# Tuning a nanobody against a Jeotgalicoccus VOC family protein

The starting design was a 113-residue nanobody (VHH) that sat across the strands and neighboring loops of its target, a VOC family protein from Jeotgalicoccus. All structures and binding effects described here were computed, and none was measured.

Target sequence: MFKKLQSVMVYVEDVEAAKEFWTKKFDFVVKETIELPEDFKGYDLAPNDYAETSMTLFSKDFIRKYSPEVSLETPSLMFEVENIETLYEESKNKGVEVGELVEIPGTKTFNFQDGQGNYFAVGEPVE

Starting design: DVQLQASGGGSVQAGGSLRLSCVASQNVSDFKLLGWYRQVPGSQRERVALIFLFFAVAAGSVEGRFTISRDNAKNSIYLQMNNLKPEDSAVYYCRAYDVGTYWGQGTQVTVSS

A model of the two together, with the target as the first chain:
């Protein structure tokens, strides 16, 4: 039986730039640095030290070489956040490319881009 | 609590082989990272080999000589060490990681010329 979603792999052209983006723009933590052959690196990231699901960054070049059957496209991901209005303004001030902050039934949400062609969503439940 | 018990260390001549074992108190399939690390006195613990999700990799200094594996039925991870060299002498520790990290107590490997 399935237990939980353990990790989501996100493939990027520049893994060091992606690590800097998530840690510097959104205060993600590096839970593990994964040293790979030929000086490739991966990073296991999470929003905090206690998150059960992590986001693992790998180089697209590494995957092309060592697992060429794997799709490199990032799935649509939504993160739950709190204080989304503050997060939205801080993201803009830090230079993150963001969409509009909008309200849909039960949720405030906006999208952002990681600077490498991947789009992500955040949402905060509303009462 | 997760407990890891490492074993299989010992003394061996250069060129020989050893197989380290690490038994976990819960399913090893529950962890996203399983690994072997080593430490010589006065140095920091260094990564030797790991399984992360669908990758199994070894450090460059042991690539081609050491292989990490797991046996889910026995809740165990292994390090097969071939063509051992004196510089491989160290205390070897197993590690399991998911949300938290857990370490085995270590097993000594000594390789003589």
């Amino acid at each position: 039986m399935f237990k939980k979603l353990q990790s989501v792999m996100v493939y990027v052209e520049d893994v060091e730039a992606a690590k800097e983006f998530w840690t510097k723009k959104f205060d993600f933590v590096v839970k593990e640095t994964i040293e790979l052959p030929e000086d490739f690196k991966g990073y296991d990231l999470a929003p905090n030290d206690y998150a059960e699901t992590s986001m693992t960054l790998f180089s697209k070049d590494f995957i092309r070489k060592y697992s060429p059957e794997v799709s490199l496209e990032t799935p649509s991901l939504m993160f739950e956040v709190e204080n989304i209005e503050t997060l939205y303004e801080e993201s803009k001030n830090k230079g993150v490319e963001v969409g509009e902050l909008v309200e849909i039934p039960g949720t405030k949400t906006f999208n952002f881009q990681d600077g490498q062609g991947n789009y992500f969503a955040v949402g905060e439940p509303v009462e | 609590d997760v407990q890891l018990q490492a074993s299989g260390g010992g003394s061996v001549q250069a060129g020989g082989s050893l197989r380290l074992s690490c038994v976990a108190s819960q399913n090893v399939s529950d962890f996203k990272l399983l690994g072997w690390y080593r430490q010589v006195p006065g140095s920091q613990r260094e990564r030797v080999a790991l399984i992360f999700l669908f990758f199994a990799v070894a450090a460059g200094s042991v690539e081609g000589r050491f292989t990490i594996s797991r046996d889910n039925a026995k809740n165990s991870i292994y390090l097969q060490m071939n063509n051992l060299k004196p510089e491989d002498s160290a205390v070897y520790y197993c590690r399991a990681y998911d949300v938290g990290t857990y370490w085995g107590q270590g097993t000594q490997v000594t390789v003589s010329s």

Numbering runs sequentially along each chain and follows no antibody scheme. The binder's CDR2 supplied much of the hydrophobic contact, with F52 lying against target I34, D44, T56 and F58. Elsewhere, charges paired up. In CDR1, D30 and K32 formed salt bridges with target K3 and D44, respectively. In CDR3, R95 and D98 did the same with target E32 and K4, while framework R47 reached target E35.

Each candidate was made from the best design so far, the incumbent, and compared with it. Mutations were carried forward only when a candidate became the new incumbent.

## 1. F31N

Binder F31, in CDR1, only grazed target Q6. Replacing it with asparagine was predicted to be strongly deleterious, and the candidate could not be placed on the target with confidence. So slight a contact does not explain the result; the ring may instead have supported the shape of CDR1.

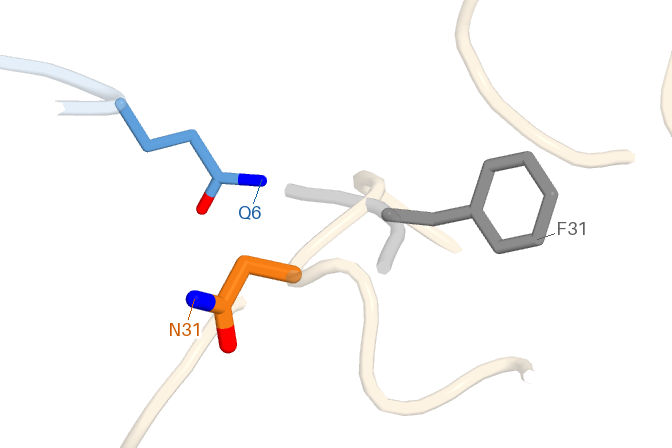
F31N is overlaid on the earlier design's pose, with the old side chain in gray, the new one in orange and target Q6 in blue. Dashes in these pictures mark polar contacts in a single prediction; the discussion ignores those that don't recur across predictions.

## 2. F31L

The same phenylalanine, at the fringe of target Q6, became leucine. This was computed to be unfavorable, though less so than asparagine, and again no reliable binding arrangement emerged. The two results suggest that hydrophobicity replaced part of the ring's role, but that its size or shape also mattered.

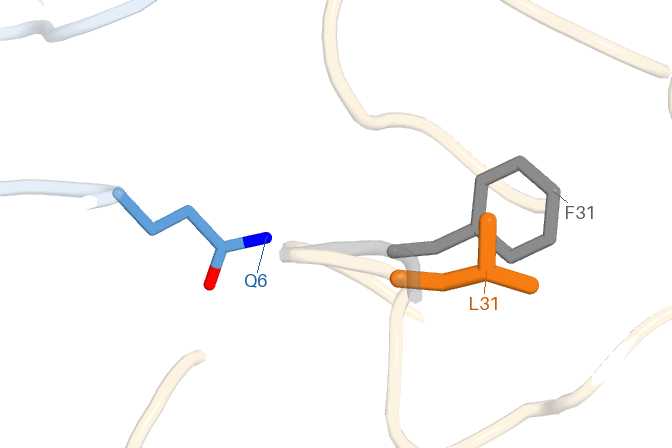
Binder F31L is shown beside target Q6.

## 3. Y97R

In CDR3, arginine replaced Y97, which had rested against target K31 and hydrogen-bonded to target D44. The mutation was expected to enhance affinity, and the candidate became the incumbent.

R97 formed salt bridges with target E32 and D44. Binder K32 gave up its own bridge to D44 and gained hydrogen bonds to the backbone of target Q6 and E52, while binder F54 met target M9. Pairing with the acids probably outweighed the cost of bringing a positive charge near target K31.

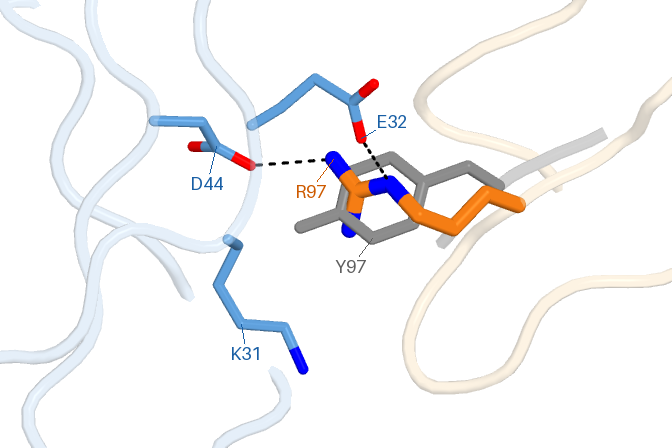
Binder Y97R is shown with target K31, E32 and D44.

## 4. L50F, F55Y and V57E

Three CDR2 positions changed together. In the incumbent, L50 had no consistent target contact, F55 lay against target F58 and F62, and V57 touched target P37. The combination was a predicted gain, and all three mutations were carried forward.

F50 now reached target I34 and E35, Y55 lay over target L36 and P37, and E57 just brushed target E35. Binder L53 lost contact with target S7 and M9, and binder F54 with M9. New packing along the target strand from I34 to P37 may have compensated, but this candidate alone could not assign credit to any one mutation.

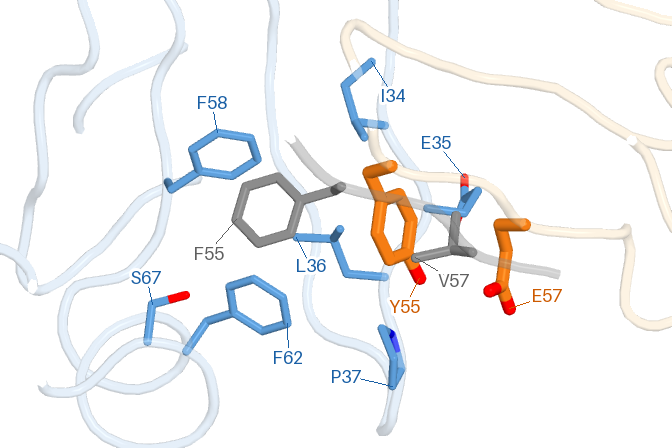
Binder F55Y and V57E are shown with target I34, E35, L36, P37, F58 and F62.

## 5. R95K

Lysine replaced CDR3 residue R95, a salt-bridge partner of target E32. The exchange was expected to reduce affinity. K95 still paired with E32, so the contacts offered no clear explanation. Arginine's broad guanidinium group may have given a better hydrogen-bonding geometry than lysine's amine.

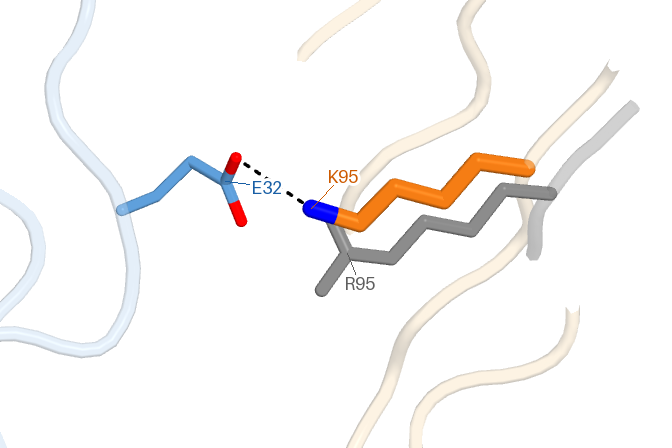
Binder R95K is shown beside target E32.

## 6. D30K

This mutation reversed the charge of D30, the CDR1 residue paired with target K3. The result was a predicted loss. K30 made a backbone hydrogen bond to target Q6, but the salt bridge was gone. A target loop carrying both K3 and K4 probably suited an acidic neighbor better than another lysine.

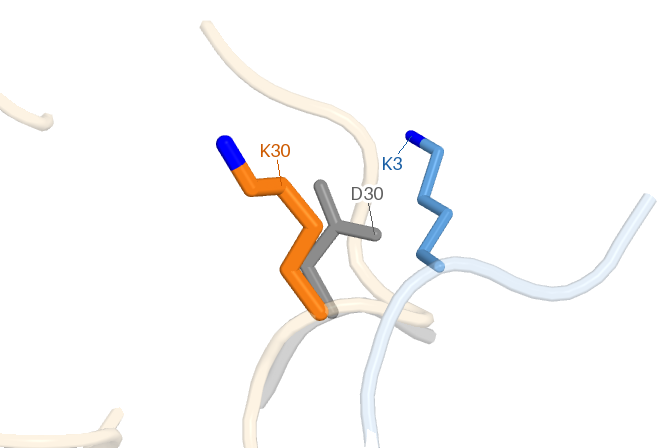
Binder D30K is shown with target K3.

## 7. V99W

Tryptophan took the place of V99 in CDR3, which had nestled against target Y50 and E52 and made a backbone hydrogen bond to target K31. The change was computed to be highly unfavorable.

W99 kept the hydrogen bond and the E52 contact but lost Y50, and binder D98 no longer paired with target K4. New contacts from binder D30 to target Q6 and binder L53 to target M9 did not make up the difference. The bulky indole likely disturbed the way CDR3 was seated.

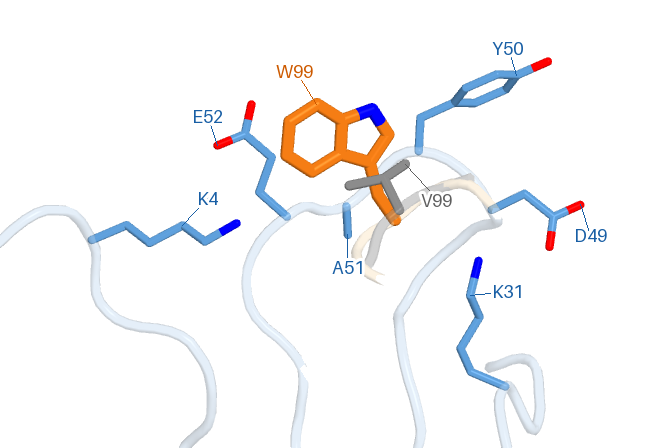
Binder V99W is shown among target K4, K31, D49, Y50, A51 and E52.

## 8. F54I

CDR2 residue F54, by now without a lasting target contact, became isoleucine. The mutation was predicted to be neutral and was not kept. I54 found no regular partner either, which suggests that the exact shape of this hydrophobic side chain mattered little.

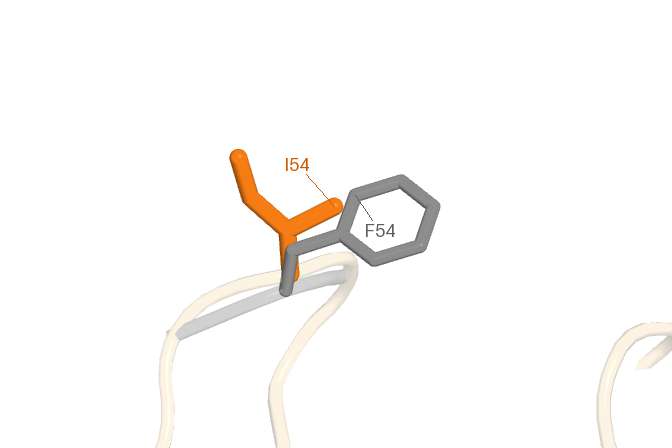
Binder F54I is shown with no target residue near enough to draw.

## 9. Y55L

Leucine replaced Y55, the CDR2 residue lying over target L36 and P37. This was computed to be favorable, and L55 joined the incumbent.

The leucine settled against target F58, a partner of the original phenylalanine, while binder F50 lost its contact with target E35. A side chain without tyrosine's polar hydroxyl may have fitted the nonpolar surface at F58 better. A residue accepted as part of a group, as Y55 was, need not be the best choice for its position.

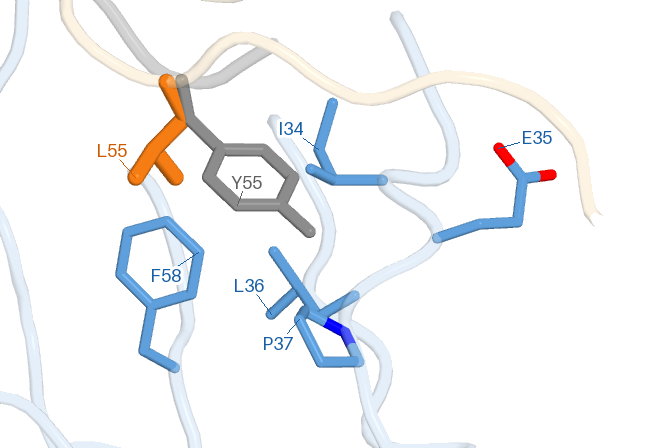
Binder Y55L is shown with target I34, E35, L36, P37 and F58.

## 10. F50L, F52W and E57F

This candidate altered three CDR2 residues: F50, which touched target I34; F52, which covered target I34, D44 and T56; and E57, which leaned on target P37. Together the mutations produced a large predicted loss, with no dependable model of the complex. Shrinking one side chain and enlarging two others may have spoiled the fit, but their separate effects could not be told apart.

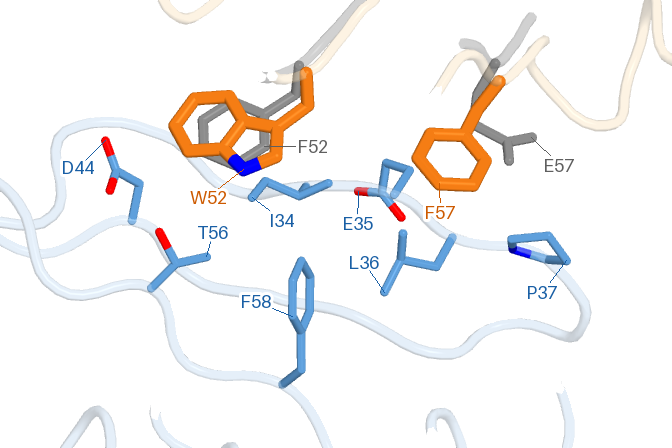
Binder F52W and E57F are shown with target I34, E35, L36, P37, D44, T56 and F58.

## 11. V99N

Binder V99, still against target Y50 and E52 and bonded through the backbone to target K31, became asparagine. The mutation was predicted to be deleterious.

N99 retained the K31 bond and added a hydrogen bond to the backbone of target Y50. However, valine's packing disappeared, as did the bridge from binder D98 to target K4. Taken with the tryptophan result, this suggests a site suited to a compact nonpolar side chain.

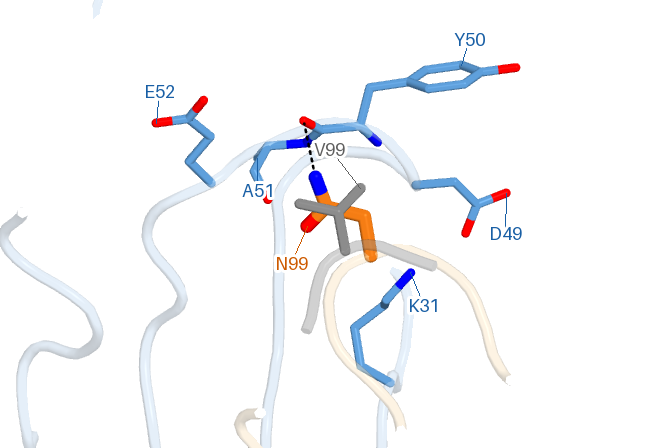
Binder V99N is shown among target K31, D49, Y50, A51 and E52.

## 12. F52V

Valine replaced the CDR2 ring of F52, which spanned target I34, D44 and T56. This was expected to reduce affinity sharply, and the binder's position on the target became uncertain. A short, branched side chain probably could not cover the stretch of sheet that the flat ring had covered.

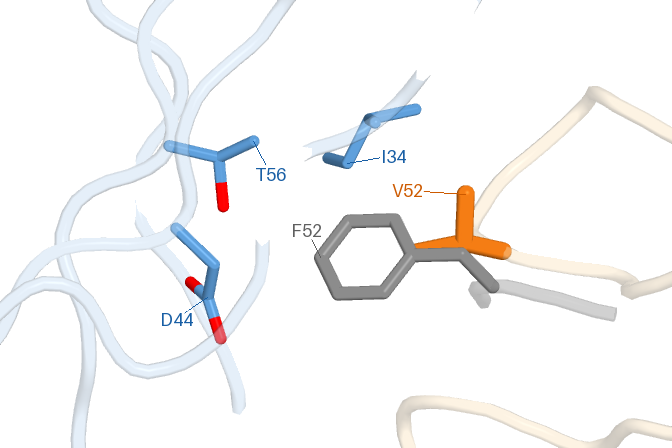
Binder F52V is shown with target I34, D44 and T56.

## 13. L53I

In CDR2, L53 rested against target Q6 and was exchanged for its isomer, isoleucine. Predicted affinity was essentially unchanged, so the incumbent stayed. I53 made only glancing contact with target Q6, S7 and M9, suggesting that close packing here contributed little.

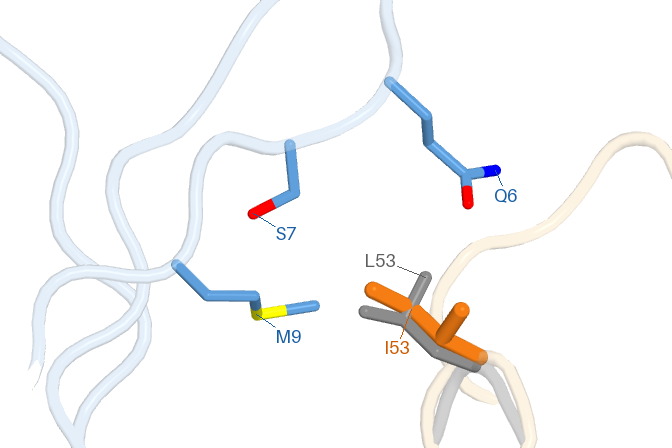
Binder L53I is shown near target Q6, S7 and M9.

## 14. R97K

Lysine was substituted for R97, the CDR3 residue linking target E32 and D44. A large predicted loss followed.

K97 kept the bridge to E32 and hydrogen-bonded to the backbone of target K31, but no longer paired with D44. Hydrogen bonds from binder K32 to target Q6 and from binder V99 to target K31 also vanished. Charge alone was apparently insufficient. Both tyrosine and arginine had reached D44, and arginine's longer, forked side chain could probably hold it while also engaging E32.

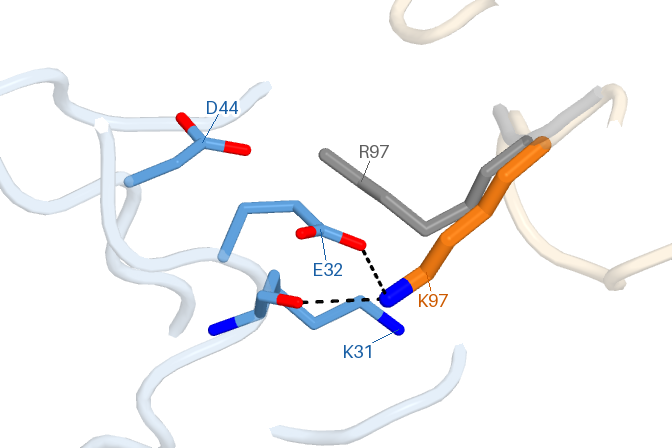
Binder R97K is shown with target K31, E32 and D44.

## 15. F52L

Binder F52, lying across target I34, D44 and T56, was changed to leucine. The candidate was computed to be strongly unfavorable. L52 held on to I34 but lost D44 and T56. As with valine, hydrophobicity did not seem to substitute for the breadth of the aromatic ring.

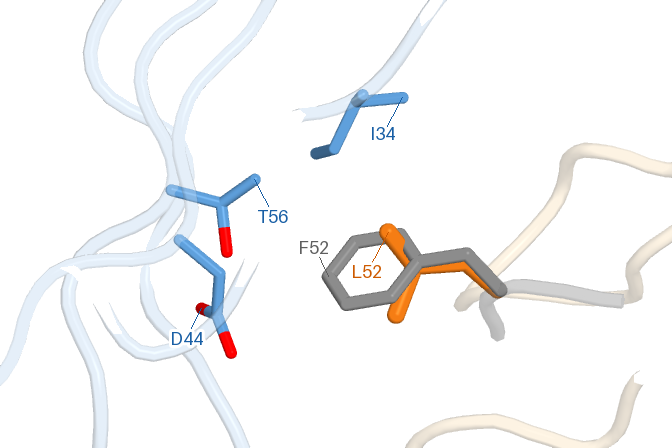
Binder F52L is shown beside target I34, D44 and T56.

## 16. F50L

CDR2 residue F50, in contact with target I34, was returned to its original leucine. The reversion was predicted to be highly deleterious. L50 had no persistent target contact, and framework R47 lost a salt bridge to target E32.

The ring likely both reached I34 and helped position R47. This single mutation supported a role for F50 in the predicted gain of candidate 4, and suggested that its removal could have been enough to account for the outcome of candidate 10.

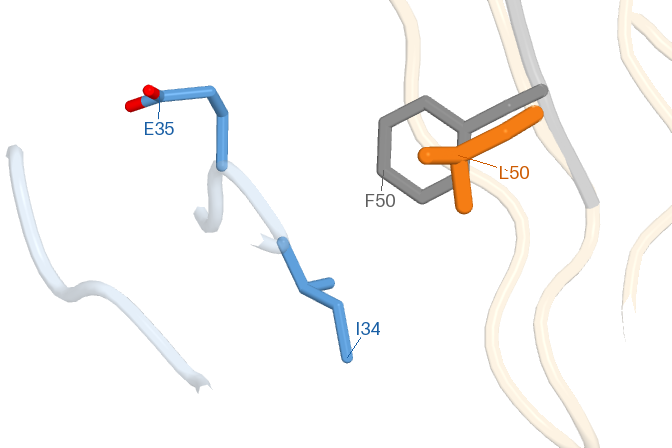
Binder F50L is shown with target I34 and E35.

## 17. K32N

Asparagine replaced K32 in CDR1. The lysine had lain along target Q6 and hydrogen-bonded to target S54 and to the backbone of target Q6 and E52. The mutation was expected to reduce affinity.

N32 still touched and hydrogen-bonded to Q6, but the bonds to E52 and S54 were lost, along with the bridge from binder D98 to target K4. Asparagine was probably too short to tie these parts of the target together.

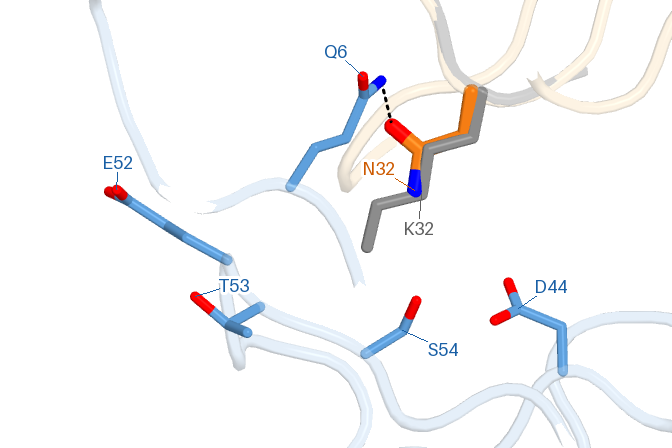
Binder K32N is shown among target Q6, D44, E52, T53 and S54.

## 18. E57D, R95K and R97Y

The mutations affected E57 in CDR2, which touched target P37, and two CDR3 arginines: R95, paired with target E32, and R97, paired with target E32 and D44. The set was computed to be very unfavorable.

D57 and K95 kept their partners. Y97 lay against target K31 and E32 and hydrogen-bonded to D44, but could form no salt bridges. Binder K32 lost its bond to the backbone of target Q6, and binder R47 its bridge to target E35, although binder D30 gained a backbone bond to Q6 and binder F52 reached target F58. Candidates 3 and 5 suggest that both arginine replacements contributed; the effect of E57D was never isolated.

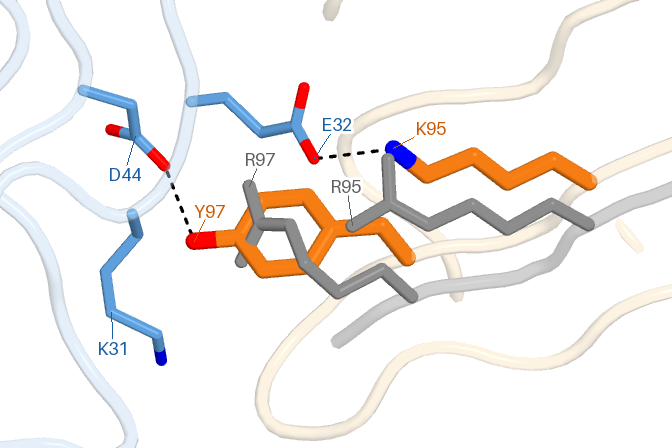
Binder R97Y and R95K are shown with target K31, E32 and D44.

## The final design

The overall best was candidate 9, which differed from the start by L50F, F55L, V57E and Y97R. It represented a large predicted gain over the starting design, and its interface was modelled with moderate confidence.

Final sequence: DVQLQASGGGSVQAGGSLRLSCVASQNVSDFKLLGWYRQVPGSQRERVAFIFLFLAEAAGSVEGRFTISRDNAKNSIYLQMNNLKPEDSAVYYCRARDVGTYWGQGTQVTVSS

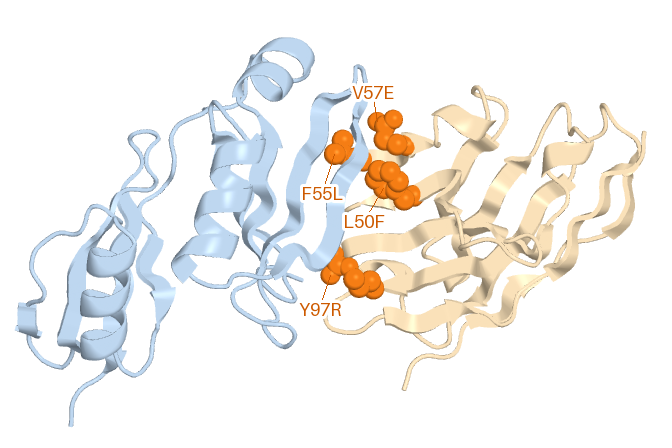
The final complex is shown with the target in pale blue, the binder in pale orange and the side chains that differ from the start as orange spheres.

## What this target wants from a binder

The predictions favored phenylalanines at binder positions 50 and 52, both against target I34, with F52 extending over target D44 and T56. Nearby, they preferred leucine to tyrosine at binder position 55, against target F58. They also favored arginines at binder positions 95 and 97 facing target E32, with R97 reaching target D44 as well.

Around this center, the preferred binder residues were an acidic D30 opposite target K3, a long K32 donating hydrogen bonds, and a compact nonpolar V99 beside target Y50. Binder F31 was favored despite its minimal contact, whereas positions 53 and 54 tolerated isoleucine.

The predictions argued against trading the binder's rings at 31, 50 or 52 for smaller side chains, treating lysine as equivalent to arginine at 95 or 97, reversing the charge at 30, shortening 32, or making 99 bulky or polar.